Substitutions in a minibinder against a GYD domain-containing protein

The target was a GYD domain-containing protein from Bradyrhizobium archetypum, modelled with this sequence: MKYVLLGNLSPEWASKQSERIGKAKAKLDKLGIKVESIHYTQGYYDFVDIVDAPNEQAMLAFSVWYATQGLGRVQSMPAFDAESFEAAVKDATG

The starting design was a 90-residue minibinder: HLTEEEQVEQLIDDEEDKFLAQLARAQKKMKRKLKKTKSKKKRRKIERAYRKEIRKAAKVFKKNMYKLGDELKAAKARAAAKSGGKGKKN

This is the structural model for those sequences.
């Protein structure tokens, strides 16, 4: 299932990008979360990722672990393609 | 011989494994119950019970993980203070 991740980086880790990325990558691998894309953004959020995860609970475990490590904060949102979204709208209105 | 930091990281991994195992057991139980009934009303009740069980497990998981995060920070601070000691310790 596809998810959008919205994240904020802790200032304490700003100078340790290689270590931070390595820790996060290892944890994503343990949780079965595959990264499709990573973008660093300007504005309220510091990064936006598109990932494929087995379920919402894996995403919860990652976001809690991320905070536990002091790396920052991550929100996750399930993401639907247009076909899936239209199907859900028809069910809700039909 | 694990350092204090490594011991706390192991506890973090253990907590994650425990959470994932709890989720797997809850999902298996829900699927087993759903196979036994076709009633929409009963199936919705089973699914609601599953979500409640998952929500409870997640609350405990979060609490324990944040506590371990505090312990990890403290362990790192102690290691830094110890390695900053002069001559006598290193």
């Amino acid at each position: 299932m596809k998810y959008v991740l919205l994240g904020n980086l802790s200032p304490e880790w700003a100078s340790k990008q290689s270590e931070r990325i390595g820790k996060a990558k290892a944890k994503l691998d343990k949780l079965g979360i595959k990264v499709e894309s990573i973008h660093y953004t300007q504005g309220y959020y510091d990064f936006v990722d598109i990932v494929d995860a087995p379920n919402e609970q894996a995403m919860l475990a990652f976001s809690v672990w991320y905070a536990t490590q002091g790396l920052g904060r991550v929100q996750s949102m399930p993401a639907f393609d247009a076909e899936s979204f239209e199907a859900a709208v028809k069910d809700a209105t039909g | 011989h694990l350092t204090e930091e490594e011991q706390v990281e192991q506890l973090i991994d253990d907590e994650e494994d425990k959470f994932l195992a709890q989720l797997a057991r809850a999902q298996k139980k829900m699927k087993r119950k759903l196979k036994k009934t076709k009633s929409k009303k009963k199936r919705r009740k089973i699914e609601r019970a599953y979500r409640k069980e998952i929500r409870k497990a997640a609350k405990v998981f979060k609490k324990n993980m944040y506590k371990l995060g505090d312990e990890l920070k403290a362990a790192k601070a102690r290691a830094a203070a110890k390695s900053g000691g002069k001559g006598k310790k290193n």

The site lay on helices of the target. One side presented Lys23, Lys27 and Lys30, which formed salt bridges with acidic residues on the binder's first helix. The other presented a largely nonpolar surface of Leu60, Ala61, Val64, Trp65 and Thr68, flanked by Gln57 and Gln69 and covered by the binder's second helix.

All structures and effects described here came from computation, not from experiment. Each trial was compared with the working design, the best variant up to that point, beginning with the starting sequence.

The first trial, Y66D, gave this result: predicted binding deteriorated sharply. Tyr66, on the binder's second helix, had rested against target Val64, and with aspartate there the binder could not be placed reliably. A short, charged side chain was probably a poor cover for a nonpolar valine. Tyr66 was kept.

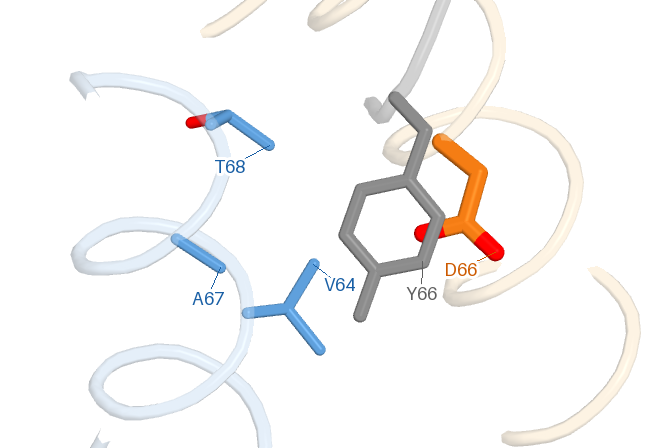
Y66D is shown with target Val64, Ala67 and Thr68, with the old side chain in gray, the new one in orange and target residues in blue. The close-ups each come from a single predicted structure, whose polar contacts are dashed; the text follows the consensus of the predictions, so the two can differ.

With L72R, the binder's modelled hold on the target loosened greatly. Leu72, farther along the second helix, had lain against target Gln69, and the variant had no dependable bound arrangement. Arginine may have been unwelcome because it brought positive charge near target Lys23. Leu72 stayed.

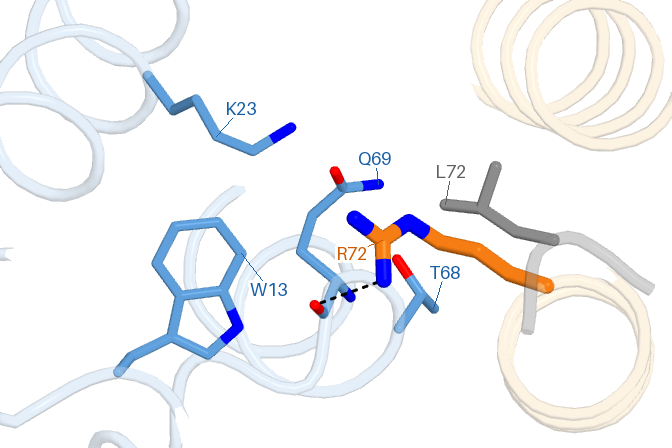
L72R is shown with target Trp13, Lys23, Thr68 and Gln69.

Once E16Y+A58I was introduced, the binder was predicted to bind far more loosely. Its Glu16, on the first helix, had lain along target Lys27 and formed salt bridges with it and Lys30, while Ala58, on the second, had only grazed target Leu60. The new complex was too uncertain to interpret, and this trial could not divide the loss between the substitutions. Both were dropped.

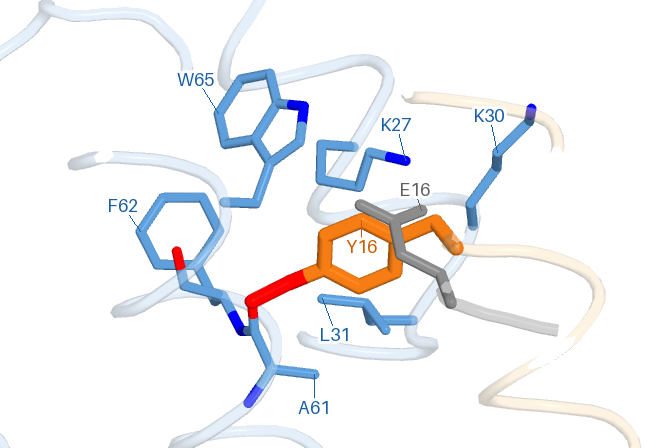
E16Y is shown with target Lys27, Lys30, Leu31, Ala61, Phe62 and Trp65.

The verdict on E16D was that computed binding deteriorated severely. Aspartate retained the charge with which binder Glu16 had engaged target Lys27 and Lys30, yet no convincing complex emerged. Since aspartate is one methylene shorter, reach or nonpolar surface seemed to matter here. The working design was unchanged.

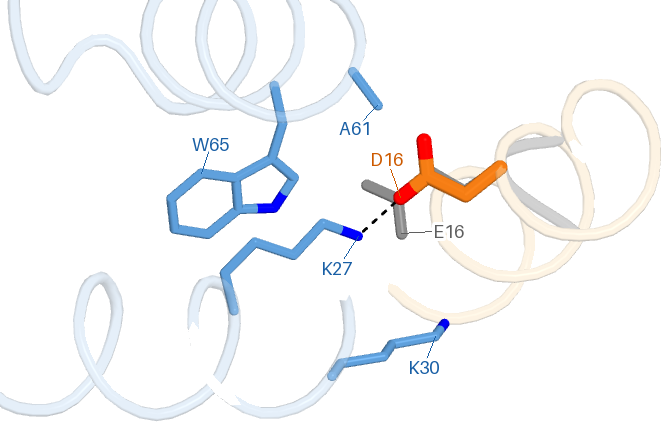
E16D is shown with target Lys27, Lys30, Ala61 and Trp65.

With E9Q+K76R, the predicted hold tightened. On the binder's first helix, Gln9 gave up the glutamate's salt bridge to target Lys23 but preserved a hydrogen bond to target Gln69. On the second, Lys76 had merely brushed target Trp13, whereas Arg76 donated a hydrogen bond to the backbone of Gln69. Bonding to Gln69 from both helices may have helped, although neither substitution was tested alone. Both entered the working design.

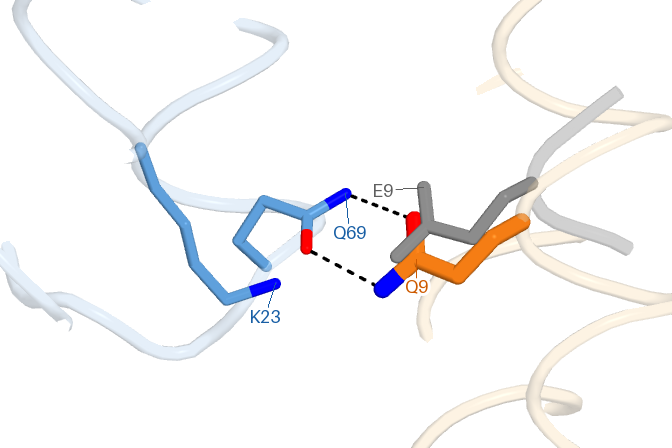
E9Q is shown with target Lys23 and Gln69.

Once G69L+R76H was made, the binder was expected to bind much more loosely. The binder's Gly69, on the second helix, had been in marginal contact with target Thr68, and Arg76 had bonded to the backbone of target Gln69. The variant could not be positioned with any certainty. Leucine may have crowded a close approach between helices, or histidine may have been too short to keep the bond. The pair was discarded.

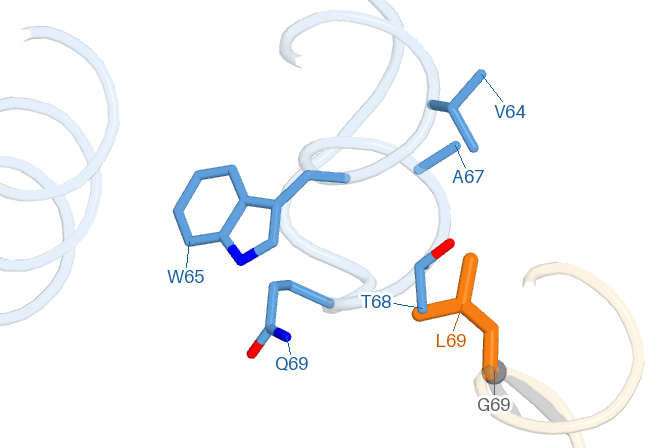
G69L, laid onto the earlier design's pose, is shown with target Val64, Trp65, Ala67, Thr68 and Gln69.

For A80K, the outcome was that predicted binding held about steady. Neither alanine nor lysine at this second-helix position made lasting contact with the target, which plausibly explained the indifference. Binder Arg76 now lay near the like-charged target Lys23, without evident cost. Ala80 was retained.

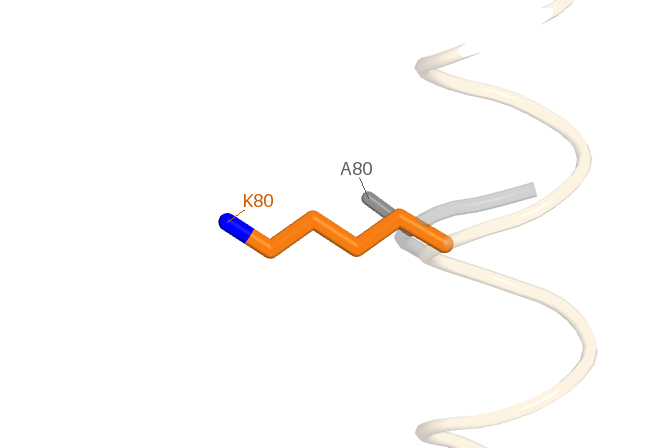
A80K is shown with no target residue close enough to be drawn.

With E16I, the computed hold tightened. Binder Ile16 gave up the salt bridges to target Lys27 and Lys30, but still leaned on Lys27 and now met target Trp65. Elsewhere, binder Phe19 gained contact with target Gln57, while target Thr68 lost its contact with binder Ile12 and a hydrogen bond with the backbone of binder Met65. Nonpolar packing against the tryptophan was apparently worth more than the ion pairs, which must compete with water. Ile16 was carried forward.

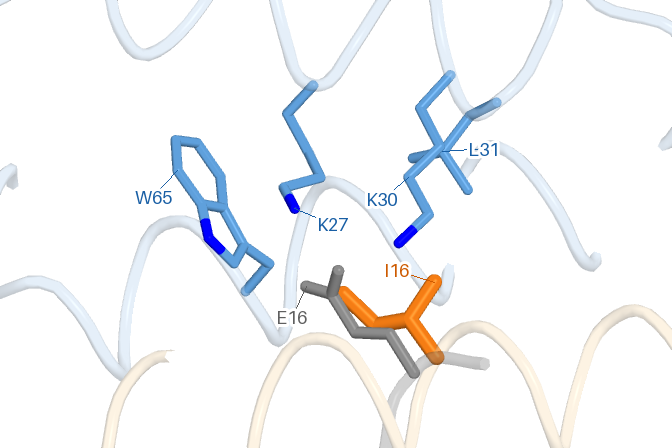
E16I is shown with target Lys27, Lys30, Leu31 and Trp65.

Once I16Y was in place, the binder was predicted to bind far more loosely. Where isoleucine had touched target Lys27 and Trp65, tyrosine also reached Lys30, Leu31 and Ala61 and hydrogen-bonded to the Lys27 backbone. These added contacts did not explain the loss. Binder Phe19 parted from target Gln57, so the bulky ring may have disturbed the seating of the first helix. Ile16 remained.

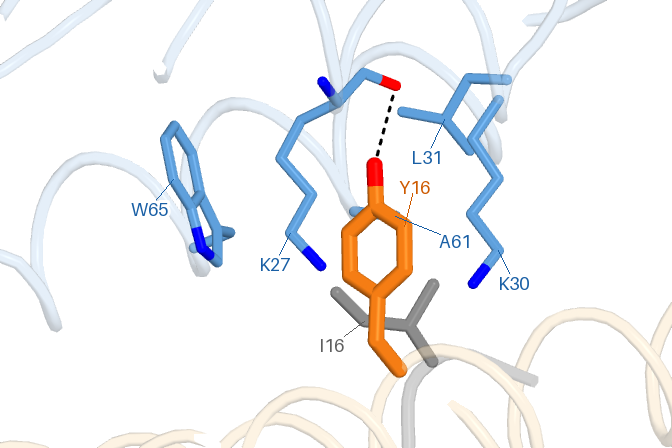
I16Y is shown with target Lys27, Lys30, Leu31, Ala61 and Trp65.

The result for I16D+L72N was that modelled binding deteriorated greatly. Binder Asp16 exchanged packing against target Lys27 and Trp65 for salt bridges to Lys27 and Lys30, while binder Asp13 lost its own bridge to Lys27. Binder Asn72 replaced the leucine's contact with target Gln69 by a hydrogen bond to the backbone of target Thr68. Both substitutions traded nonpolar contact for polar bonds, and either could have been costly. Neither was kept.

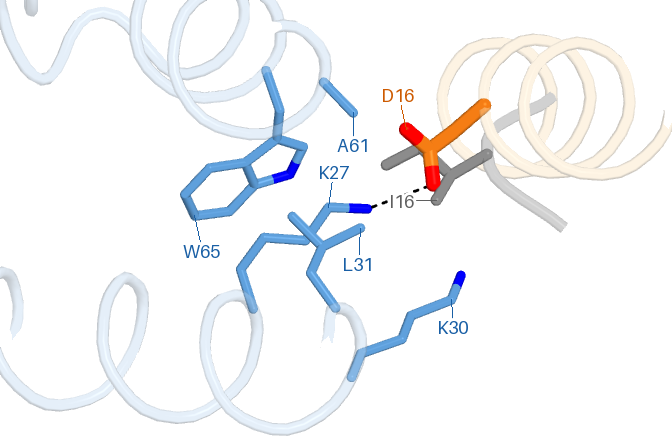
I16D is shown with target Lys27, Lys30, Leu31, Ala61 and Trp65.

With F61I, the predicted hold loosened drastically. Phe61, on the binder's second helix, had covered target Ala61 and Val64, but isoleucine found no consistent partner. Binder Lys62 also came away from target Leu60, and binder Tyr66 from Val64. Nonpolar character alone seemed insufficient, and the larger ring probably filled the space over the small alanine and steadied neighboring contacts. Phe61 stayed.

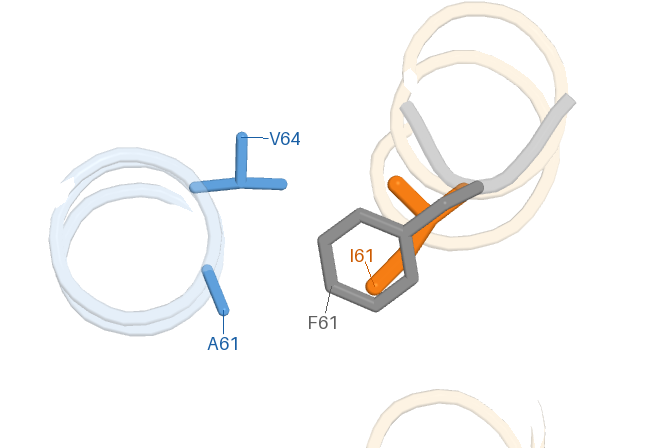
F61I is shown with target Ala61 and Val64.

Once D13S was introduced, the binder was computed to bind more loosely. Its Asp13, on the first helix, had formed a salt bridge with target Lys27, whereas the small, neutral serine scarcely reached target Lys30. This position seemed to need a negative charge facing the lysines, and Asp13 was kept.

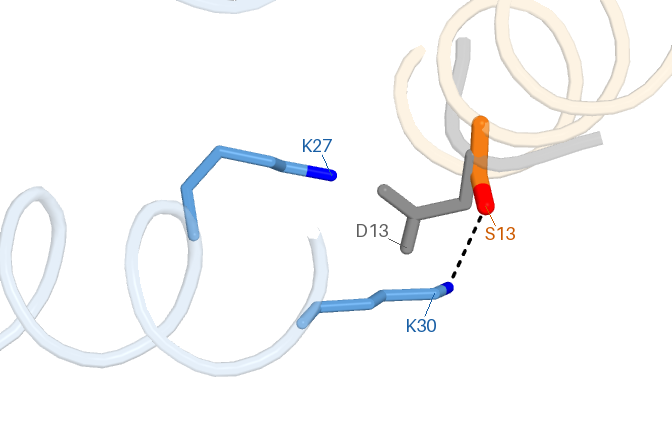
D13S is shown with target Lys27 and Lys30.

For L23S, the result was that predicted binding improved. Serine at this first-helix position sat against target Gln57, as leucine had. Binder Leu20 now also met Gln57, and binder Ile16 lost contact with target Lys27. A smaller, polar side chain may have suited the glutamine and let the helix settle toward it. Ser23 joined the working design.

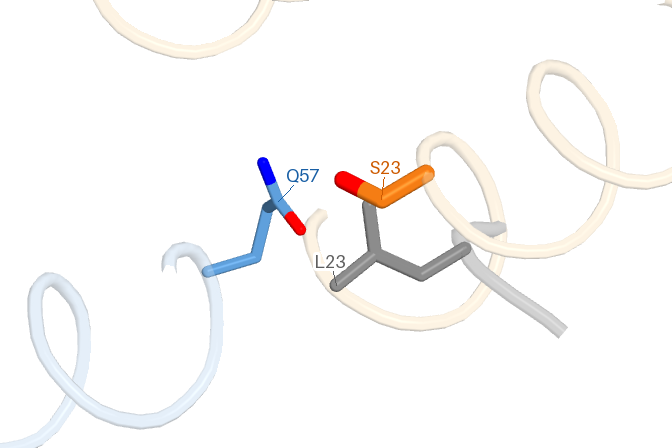
L23S is shown with target Gln57.

With Y66F+A81K, the modelled hold was essentially unchanged. Binder Phe66 rested on target Val64 just as tyrosine had, suggesting that the ring mattered more than its hydroxyl. Position 81, late in the binder's second helix, made no persistent contact with the target as either alanine or lysine. The pair was not carried forward.

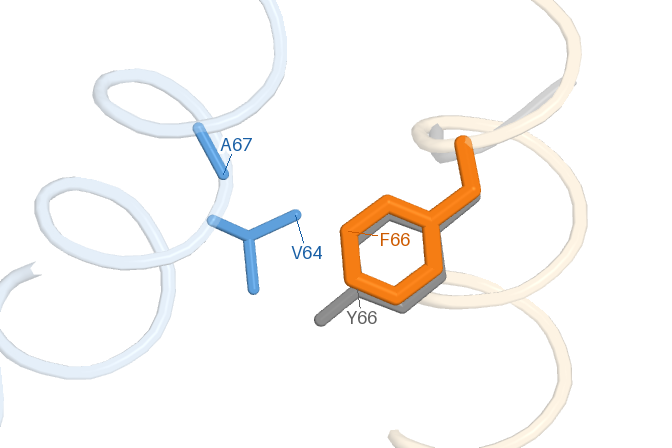
Y66F is shown with target Val64 and Ala67.

Once D13E was made, the binder was expected to bind much as before. In the working design, Asp13 now bridged to both target Lys27 and Lys30, and glutamate preserved both bridges. The flexible lysines could presumably accommodate either length, provided the charge remained. Asp13 was retained.

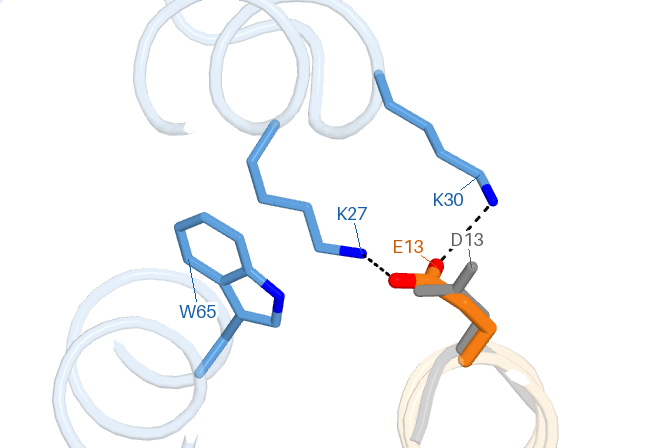
D13E is shown with target Lys27, Lys30 and Trp65.

The verdict on L72Y was that computed binding held roughly steady. Tyrosine lay against target Gln69 as leucine had, while binder Arg76 exchanged its hydrogen bond to the Gln69 backbone for a salt bridge with target Glu12. Position 72 thus appeared to tolerate a bulkier side chain that was uncharged and kept the packing. Leu72 remained.

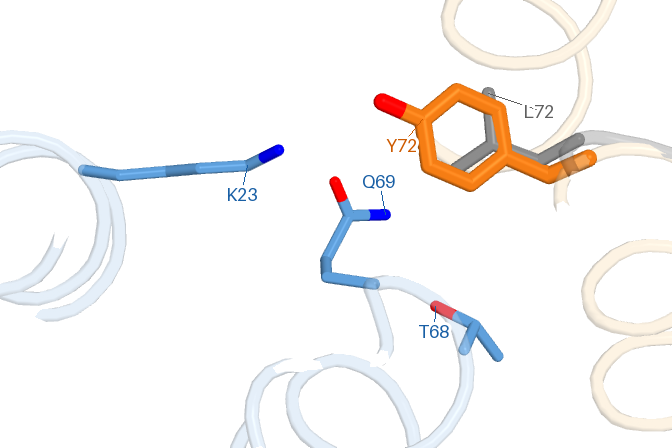
L72Y is shown with target Lys23, Thr68 and Gln69.

With F61K, the predicted hold loosened severely. Binder Phe61 had by now spanned target Leu60, Ala61 and Val64. Lysine sustained none of these contacts, and the binder shifted on the target. Like isoleucine, it lacked the broad ring, and its charge was probably also costly to bury on this nonpolar patch. Phe61 was kept.

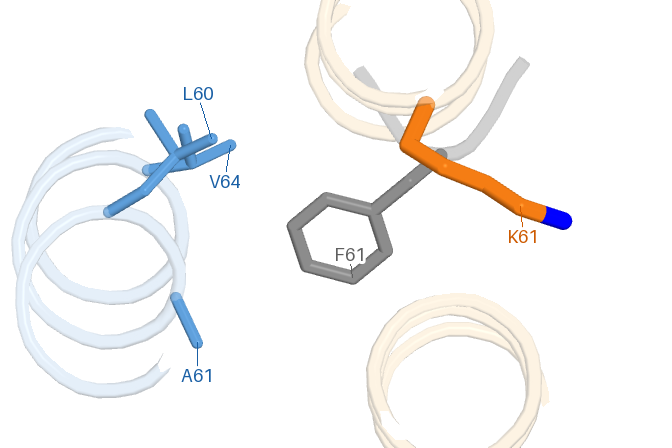
F61K is shown with target Leu60, Ala61 and Val64.

Once Q9N+I54M was in place, modelled binding was about the same as before. Binder Asn9 kept the glutamine's hydrogen bond to target Gln69, and Met54, on the binder's second helix, lay against target Gln57 as isoleucine had. Binder Ser23 gained a hydrogen bond to Gln57 without evident benefit. Each substitution seemed to preserve its predecessor's role, and neither was adopted.

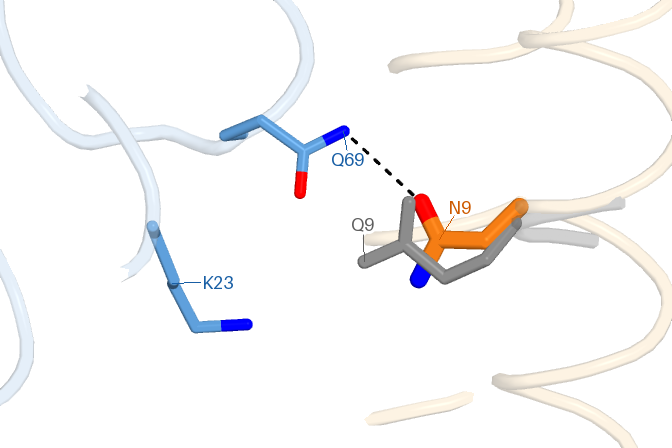
Q9N is shown with target Lys23 and Gln69.

The best design overall carried E9Q+E16I+L23S+K76R. It was predicted to bind far better than the starting design, and its interface was modelled with confidence. Its sequence was: HLTEEEQVQQLIDDEIDKFLAQSARAQKKMKRKLKKTKSKKKRRKIERAYRKEIRKAAKVFKKNMYKLGDELKAARARAAAKSGGKGKKN

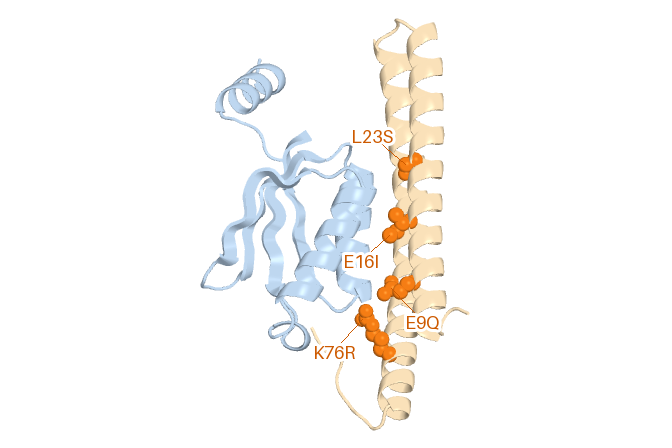
The final complex is shown with the target in pale blue, the binder in pale orange and the side chains that differ from the start as orange spheres.

Taken together, the predictions favored a binder that covered the target's nonpolar patch with well-fitting side chains. On the binder's second helix, this meant phenylalanine at 61 over target Leu60, Ala61 and Val64, an aromatic ring at 66 against Val64, and leucine or tyrosine at 72 against Gln69. Binder Met65 lay across target Val64, Trp65 and Thr68, but was never varied. On the first helix, position 16 did best with a medium-sized nonpolar residue, isoleucine, against target Trp65.

Around this core, the predictions favored an acid of either length at binder position 13 for target Lys27 and Lys30, and serine over leucine at 23 beside target Gln57. An amide at 9 and arginine at 76, both bonding to target Gln69, were favored as a pair. The predictions argued against aspartate or tyrosine at 16, serine at 13, isoleucine or lysine at 61, aspartate at 66, arginine at 72 and the combination G69L+R76H.